Engineer: What is the target?

Analyst: The putative copper chaperone CopZ from Christensenella, or possibly one domain of it. The binder is a nanobody.

Engineer: Here is the target sequence: MHKIIKIEGMTCGHCAQRVETLLNQMENVSARVYLEQNAADVDVGAQVSDETLRAVVENAGFQVTSIE

And the starting nanobody: QVQLVESGGGLVQAGGSLRLACIASGRTISDYNVAWFRQAPGKEREFVAAISKVLDVKYYGESVKGRFTISRDNAKNTVYLQMNRLKPEDTAVYFCAAGDERYFYLDDEDDFDFWGQGTQVTVSS

Modelled complex:
């Protein structure tokens, strides 16, 4: 299942790389972060909820504005 | 204060499996983010796996993803690491660690306040 996470607070390449690393550590998630789009492009297993994705990104100190 | 004791280490052949346990006392393990780290001789300590206290989100290091599974059993106050398809490169002392921060990078050992003594895992070829 493919999703786009819009993320506020990623102001530099280090932030984007950190978010990408974190998402790729998750069980059943693979991700690519696009800093200039303020977004992460993710492929997730059916058991991975939007609530879980939001919690992971926000626990890292960034704000999720939408998951589509 | 939570106290952590690792068990389940030992010698195993390459391709084999081993299950580590991180047994908690003094506090309820579900109140903590719990992680496994490992350190091979002459190497830096490496993140292996973690399970978050919020939503039980599971995280894995790149070298173990797909082979290792972390789980929590609240009835036994224990976190497990199931290690399948073991390789000689997995040989290390495995440490269990716990931290109680909500906003937390679970692959950063500095974010964990409580540590077990470690258990040796040796994978022979």
């Amino acid at each position: 299942m493919h999703k786009i996470i819009k993320i506020e607070g990623m102001t530099c390449g280090h932030c984007a790389q950190r978010v990408e690393t974190l998402l790729n550590q998750m069980e059943n998630v693979s991700a690519r972060v696009y800093l200039e789009q303020n977004a992460a492009d993710v492929d997730v297993g059916a058991q991975v909820s939007d609530e879980t994705l939001r919690a992971v990104v926000e626990n890292a100190g960034f704000q999720v504005t939408s998951i589509e | 204060q939570v106290q952590l004791v690792e068990s389940g280490g030992g010698l195993v052949q390459a391709g084999g499996s081993l299950r580590l346990a991180c047994i908690a006392s003094g506090r309820t393990i579900s109140d903590y983010n719990v992680a496994w780290f490992r350190q091979a001789p002459g190497k830096e300590r490496e993140f292996v796996a973690a399970i978050s206290k919020v939503l039980d989100v599971k995280y894995y290091g790149e070298s173990v993803k797909g082979r290792f599974t972390i789980s929590r059993d609240n009835a036994k106050n224990t976190v497990y690491l199931q290690m399948n398809r073991l390789k000689p490169e997995d040989t290390a002392v495995y440490f269990c660690a716990a931290g109680d921060e909500r906003y937390f990078y679970l692959d950063d050992e500095d974010d964990f306040d409580f540590w077990g003594q470690g258990t040796q895992v040796t994978v022979s070829s």

Where is the site?

Analyst: It covers two helical stretches of the target, around L22 and V56, and the loops after them. The binder, numbered sequentially rather than by an antibody scheme, meets it with CDR2, CDR3 and nearby framework. All structures and binding effects here are computed, not measured.

Engineer: Would swapping the starting design for the Y105S variant improve predicted binding?

Analyst: No, it is a setback. In CDR3, Y105 lies against target R18 and A60 and hydrogen-bonds to the A60 backbone. Serine leaves no reliable pose, probably because it is too small to cover that surface.

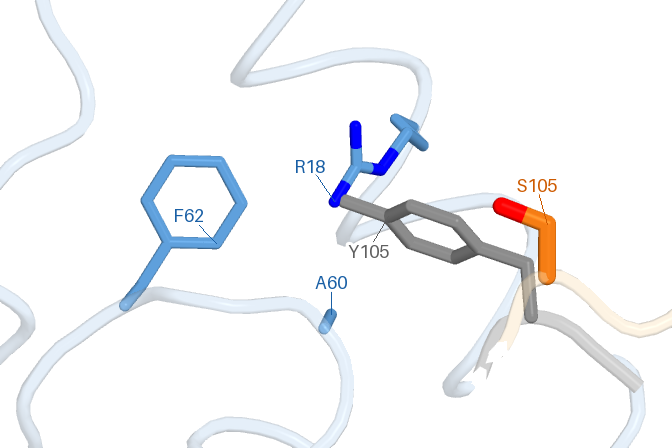
Y105S near target R18, A60 and F62, with old side chains gray, new ones orange and target residues blue. Dashes in these pictures mark polar contacts in a single prediction; the description keeps to bonds found in a majority of the models.

Engineer: Following D107I, also in CDR3, how does predicted binding compare?

Analyst: It is comparable, so D107 stays. The aspartate's salt bridge with target R18 and hydrogen bond to Q25 give way to isoleucine packing on L22. Binder L106 also replaces Y105 against R18. The nonpolar gains may offset the polar losses.

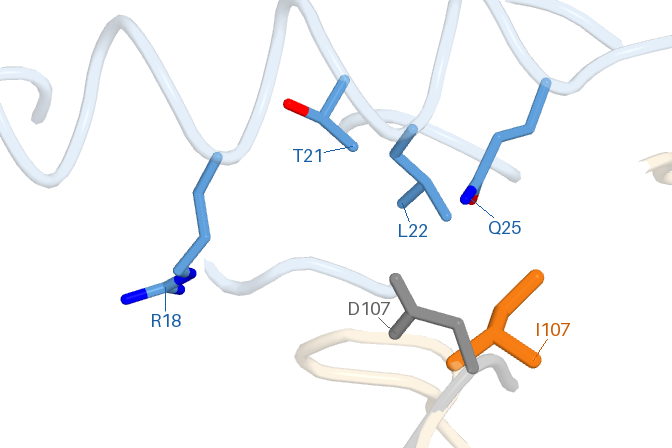
D107I beside target R18, T21, L22 and Q25.

Engineer: Which direction does predicted binding move with V57D in CDR2?

Analyst: Sharply downward. V57 nestles against target M26, T52 and V56, and with aspartate no dependable pose emerges. Burying a charge in this largely nonpolar patch is likely costly.

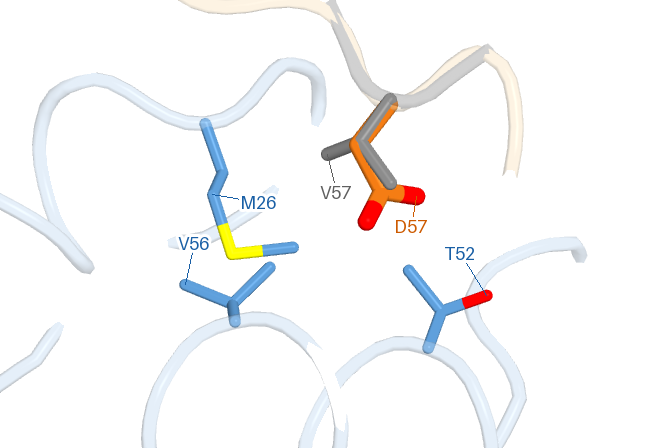
V57D laid onto the earlier pose, with target M26, T52 and V56.

Engineer: Is the variant with L55I and Y59W in CDR2 and R102H in CDR3 predicted to be stronger?

Analyst: No, much weaker. Beforehand, L55 rests on target E51, Y59 lies across L22, Q25, M26 and V56, and R102 grazes N59. Afterward the pose is uncertain, and no single substitution can be blamed.

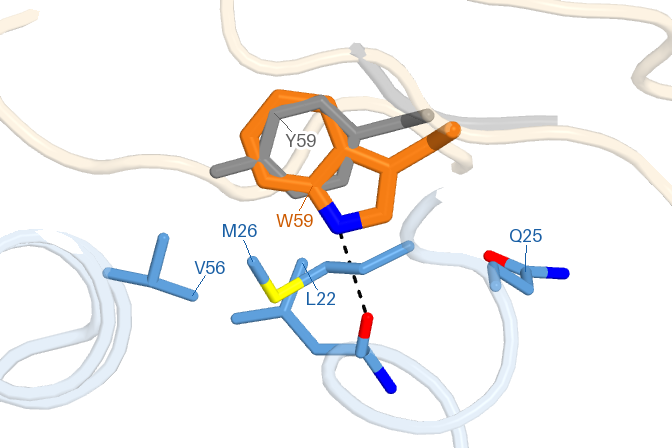
Y59W among target L22, Q25, M26 and V56.

Engineer: Would switching to Y105F improve predicted binding?

Analyst: Yes, and it becomes the running best. Phenylalanine gives up the hydrogen bond to target A60 but keeps the packing on R18 and A60 and adds L22. Binder framework residue F47 also settles against Q25. The ring seems to matter here more than the hydroxyl.

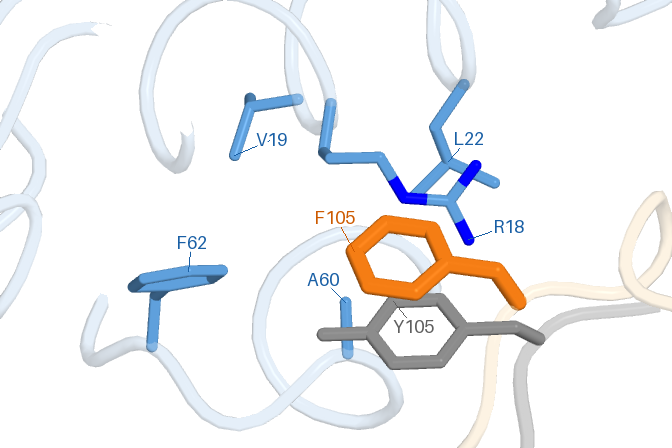
Y105F with target R18, V19, L22, A60 and F62.

Engineer: Following V57T, R102Y and F105D together, how does the binder compare with the running best?

Analyst: It is predicted to bind far worse, with no trustworthy pose. V57 and F105 both make hydrophobic contacts, around target V56 and L22 respectively, so polar replacements plausibly hurt. Their effects cannot be separated from the change at R102.

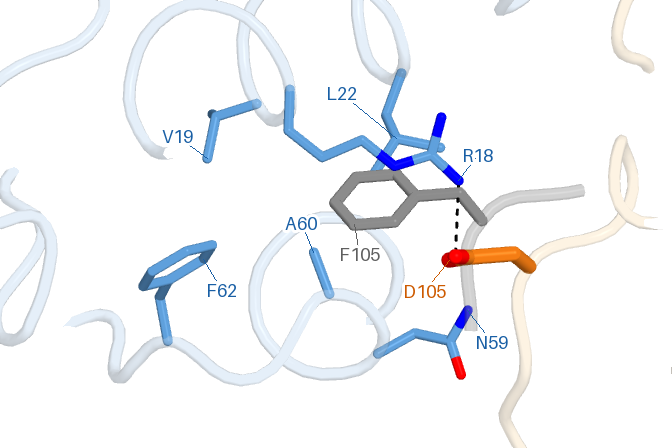
F105D with target R18, V19, L22, N59, A60 and F62.

Engineer: Which way does predicted binding move with L106V in CDR3?

Analyst: Strongly upward, giving a new running best. L106 has no stable contact, and valine only brushes target L22 and Q25. Elsewhere, binder Y103 gains packing on G61, F104 gains it on N59, and D108 forms a salt bridge with R18, while D107 stops packing on Q25. The smaller, branched side chain may let the loop seat better.

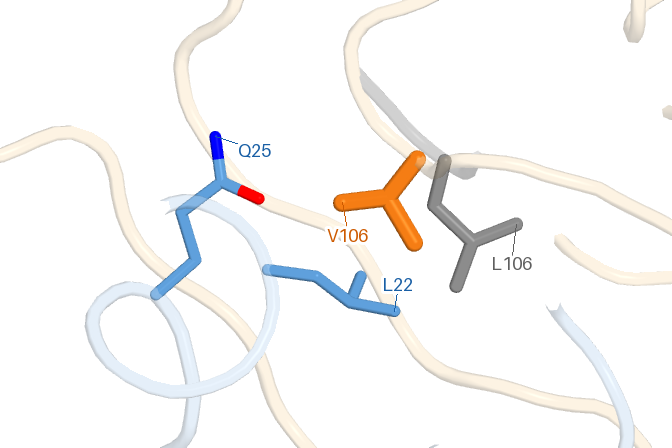
L106V near target L22 and Q25.

Engineer: Is the L55K, V57I and R102V variant a stronger binder in the predictions?

Analyst: No, far weaker. K55 only skims target E51, despite their opposite charges. I57 keeps T52 and V56 but loses M26, and binder K58 stops packing on E27. V102 grazes N59 as arginine does. CDR2 appears to fit less snugly, though no substitution is isolated.

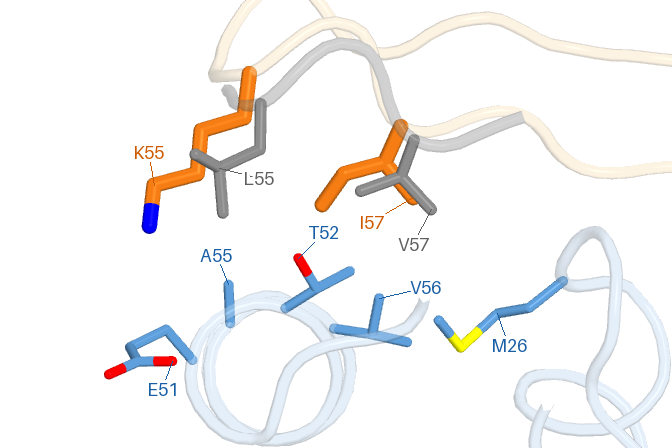
V57I and L55K with target M26, E51, T52, A55 and V56.

Engineer: Would adopting L55N, Y103F and F105P improve predicted binding?

Analyst: No, it is a large setback, with no reliable pose. The original residues pack on target E51, on N59 through G61, and on R18, L22 and A60, respectively. Losing the ring at 105 is a plausible cause, but the others may contribute.

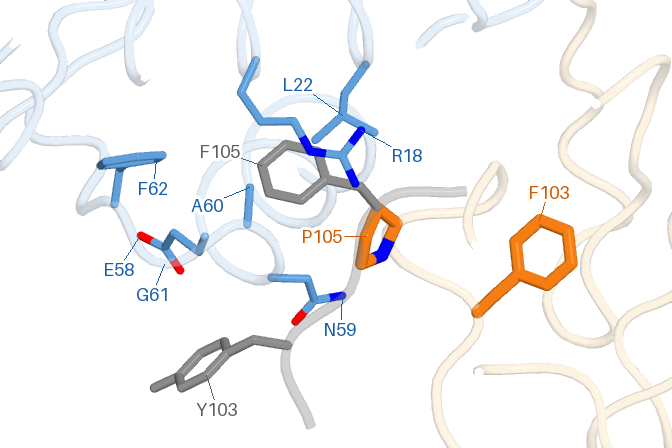
F105P and Y103F with target R18, L22 and E58 through F62.

Engineer: Following Y59V alone, how does predicted binding compare?

Analyst: It is far worse, and the binder has no clear placement. Valine is hydrophobic but probably too short to span target L22, Q25, M26 and V56 as tyrosine does.

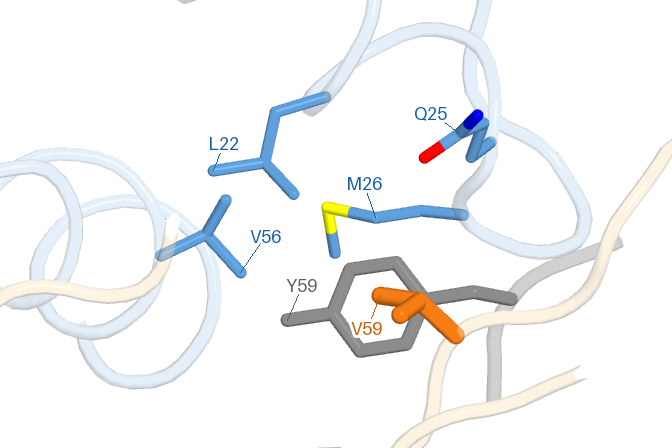
Y59V with target L22, Q25, M26 and V56.

Engineer: Where does predicted binding go with Y103R in CDR3?

Analyst: Downward. Tyrosine lies along target N59, A60 and G61, whereas arginine only brushes N59 and G61, and binder F104 loses its packing on N59. A long, flexible cation seems a poor match for this uncharged stretch.

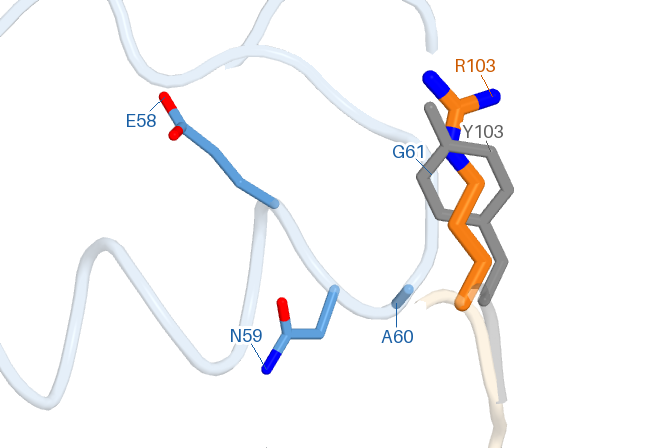
Y103R beside target E58, N59, A60 and G61.

Engineer: Is the neighboring F104P variant predicted to be stronger?

Analyst: No, much weaker. F104 packs on target N59 and shares a backbone hydrogen bond with it, while proline makes no lasting contact. Binder L55 also loses its packing on E51, Y103 its packing on G61, and D108 its salt bridge. Proline restricts the backbone and lacks an amide hydrogen, which may unsettle this version of the loop.

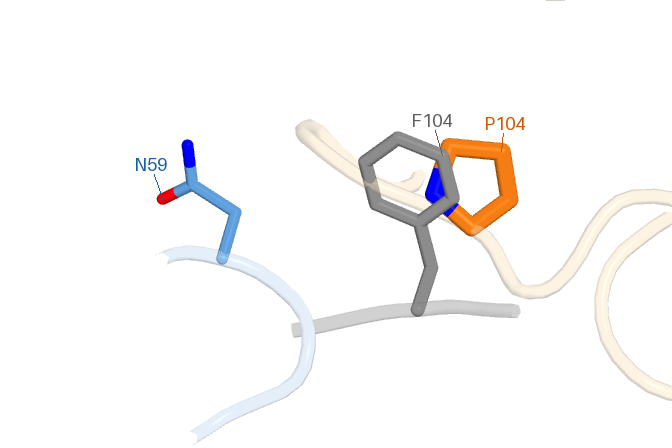
F104P beside target N59.

Engineer: Would combining G99T, Y103S and F104P in CDR3 improve predicted binding over the running best?

Analyst: Yes, and this design takes its place. Position 99 has no steady contact before or after. S103 trades tyrosine's packing for a hydrogen bond from its backbone to target N59, and P104 now rests on A60. Binder R102 packs on N59 and bonds to its backbone, though the D108 salt bridge goes. Proline's effect appears to depend on the rest of the loop.

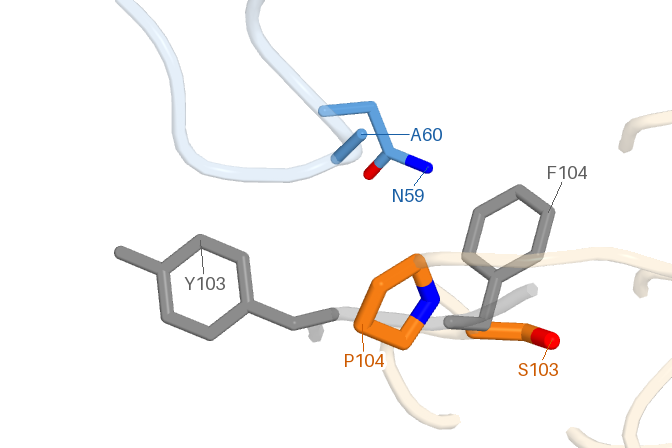
Y103S and F104P with target N59 and A60, the old binder laid onto the new pose.

Engineer: Following the reversal S103Y, how does predicted binding compare?

Analyst: It is far worse. Tyrosine packs on target N59, but the backbone hydrogen bond disappears, as do R102's hold on N59 and P104's on A60. Serine therefore matters in this loop, perhaps by leaving room for its neighbors. The contribution of T99 remains unknown.

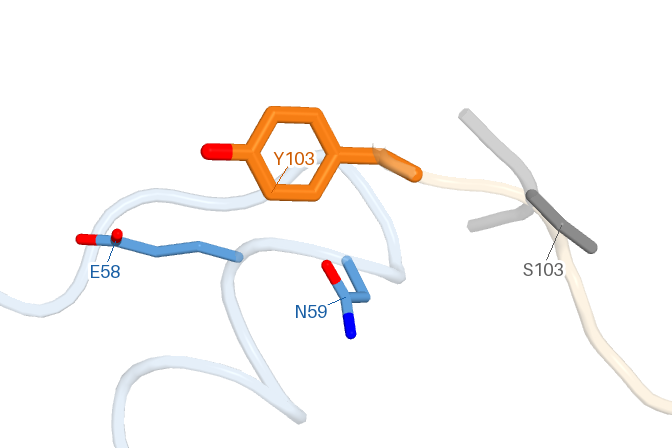
S103Y with target E58 and N59, the old binder laid onto the new pose.

Engineer: Which direction does predicted binding move with Y59W on its own?

Analyst: Downward. Tryptophan keeps tyrosine's packing partners and adds a hydrogen bond to the backbone of target L22, so the contacts don't explain the drop. The larger ring may fit awkwardly.

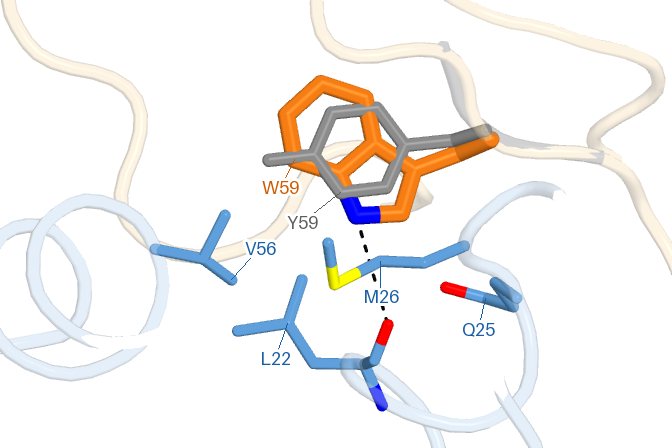
Y59W against target L22, Q25, M26 and V56.

Engineer: Is the K58Y variant, in CDR2, predicted to be stronger?

Analyst: No, far weaker. Both residues pack on target E27 and form a backbone hydrogen bond with it, so the contacts offer no explanation. Losing a positive charge near that glutamate is one possibility.

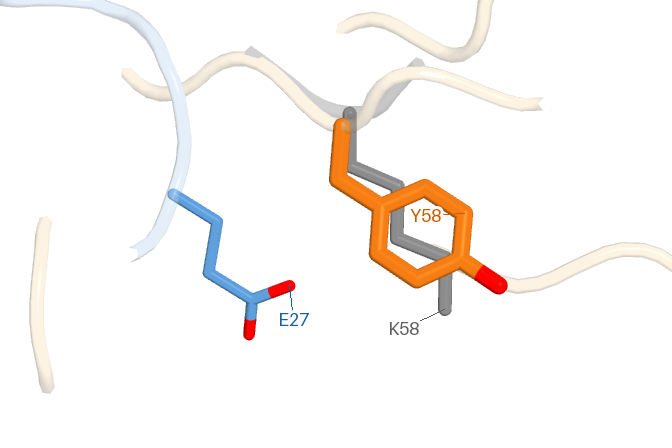
K58Y beside target E27.

Engineer: Would taking L55F, V57T and Y59I improve predicted binding?

Analyst: No, it is a major setback, with no dependable pose. L55 only brushes the target in the running best, but V57 and Y59 both pack on M26 and V56. Disturbing that pair is the likely cost, although the substitutions are not separated.

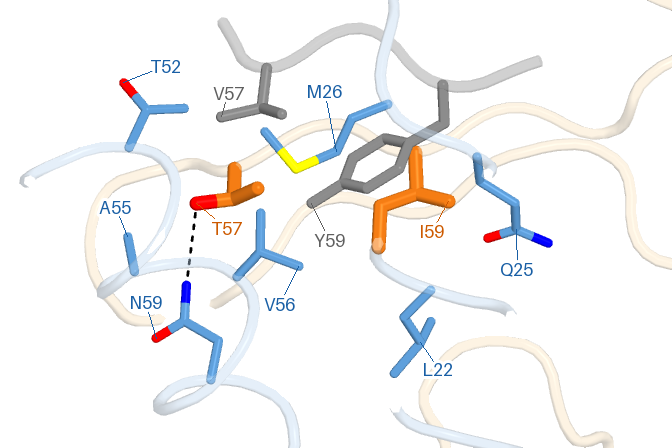
Y59I and V57T with target L22, Q25, M26, T52, A55, V56 and N59.

Engineer: Following D108N in CDR3, how does predicted binding compare?

Analyst: It is about the same, so D108 stays. The aspartate only grazes target R18 here, and asparagine makes no steady contact, so there seems little to lose.

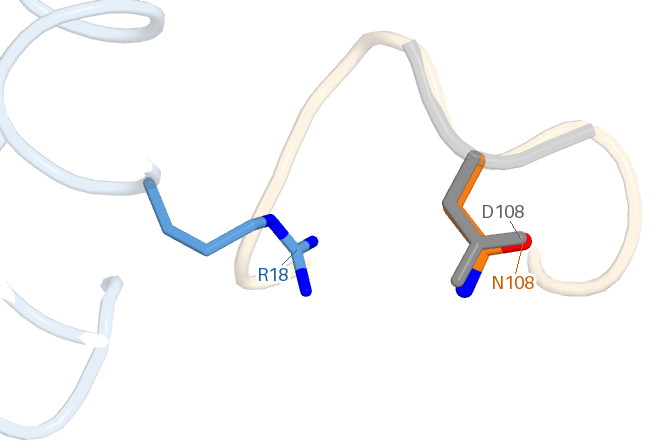
D108N near target R18.

Engineer: Which design is best overall?

Analyst: The one carrying G99T, Y103S, F104P, Y105F and L106V. It has a confidently modelled interface and is predicted to bind far better than the start. Its sequence is: QVQLVESGGGLVQAGGSLRLACIASGRTISDYNVAWFRQAPGKEREFVAAISKVLDVKYYGESVKGRFTISRDNAKNTVYLQMNRLKPEDTAVYFCAATDERSPFVDDEDDFDFWGQGTQVTVSS

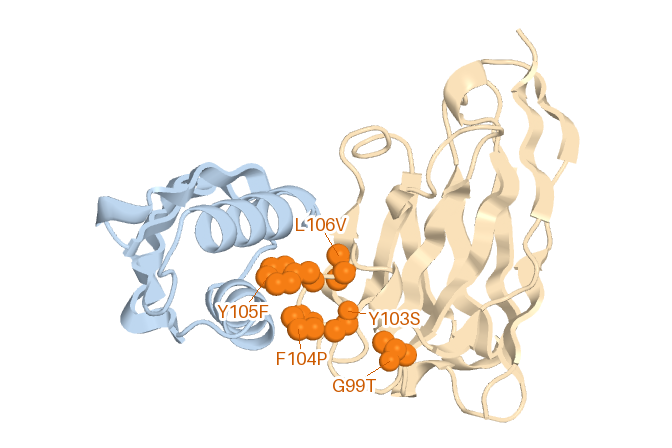
The final complex, with the target pale blue, the binder pale orange and side chains that differ from the start as orange spheres.

Engineer: What does this target want from a binder?

Analyst: The predictions favor a close hydrophobic fit over target L22, M26, V56 and A60, supplied by valine at binder position 57, tyrosine at 59 and phenylalanine at 105. Alongside, binder K58 and Y60 pair with the backbone of target E27 and Q25, and K65 bonds to the backbone of N24, M26 and V29.

In CDR3, they favor valine at 106, and serine at 103 alongside P104, with R102 and S103 holding target N59. Charge near target R18 looks less important, since D107I and D108N each change little.

They disfavor aspartate at binder position 57, tyrosine at 58, valine or tryptophan at 59, arginine at 103, serine at 105, and proline at 104 while 103 is tyrosine.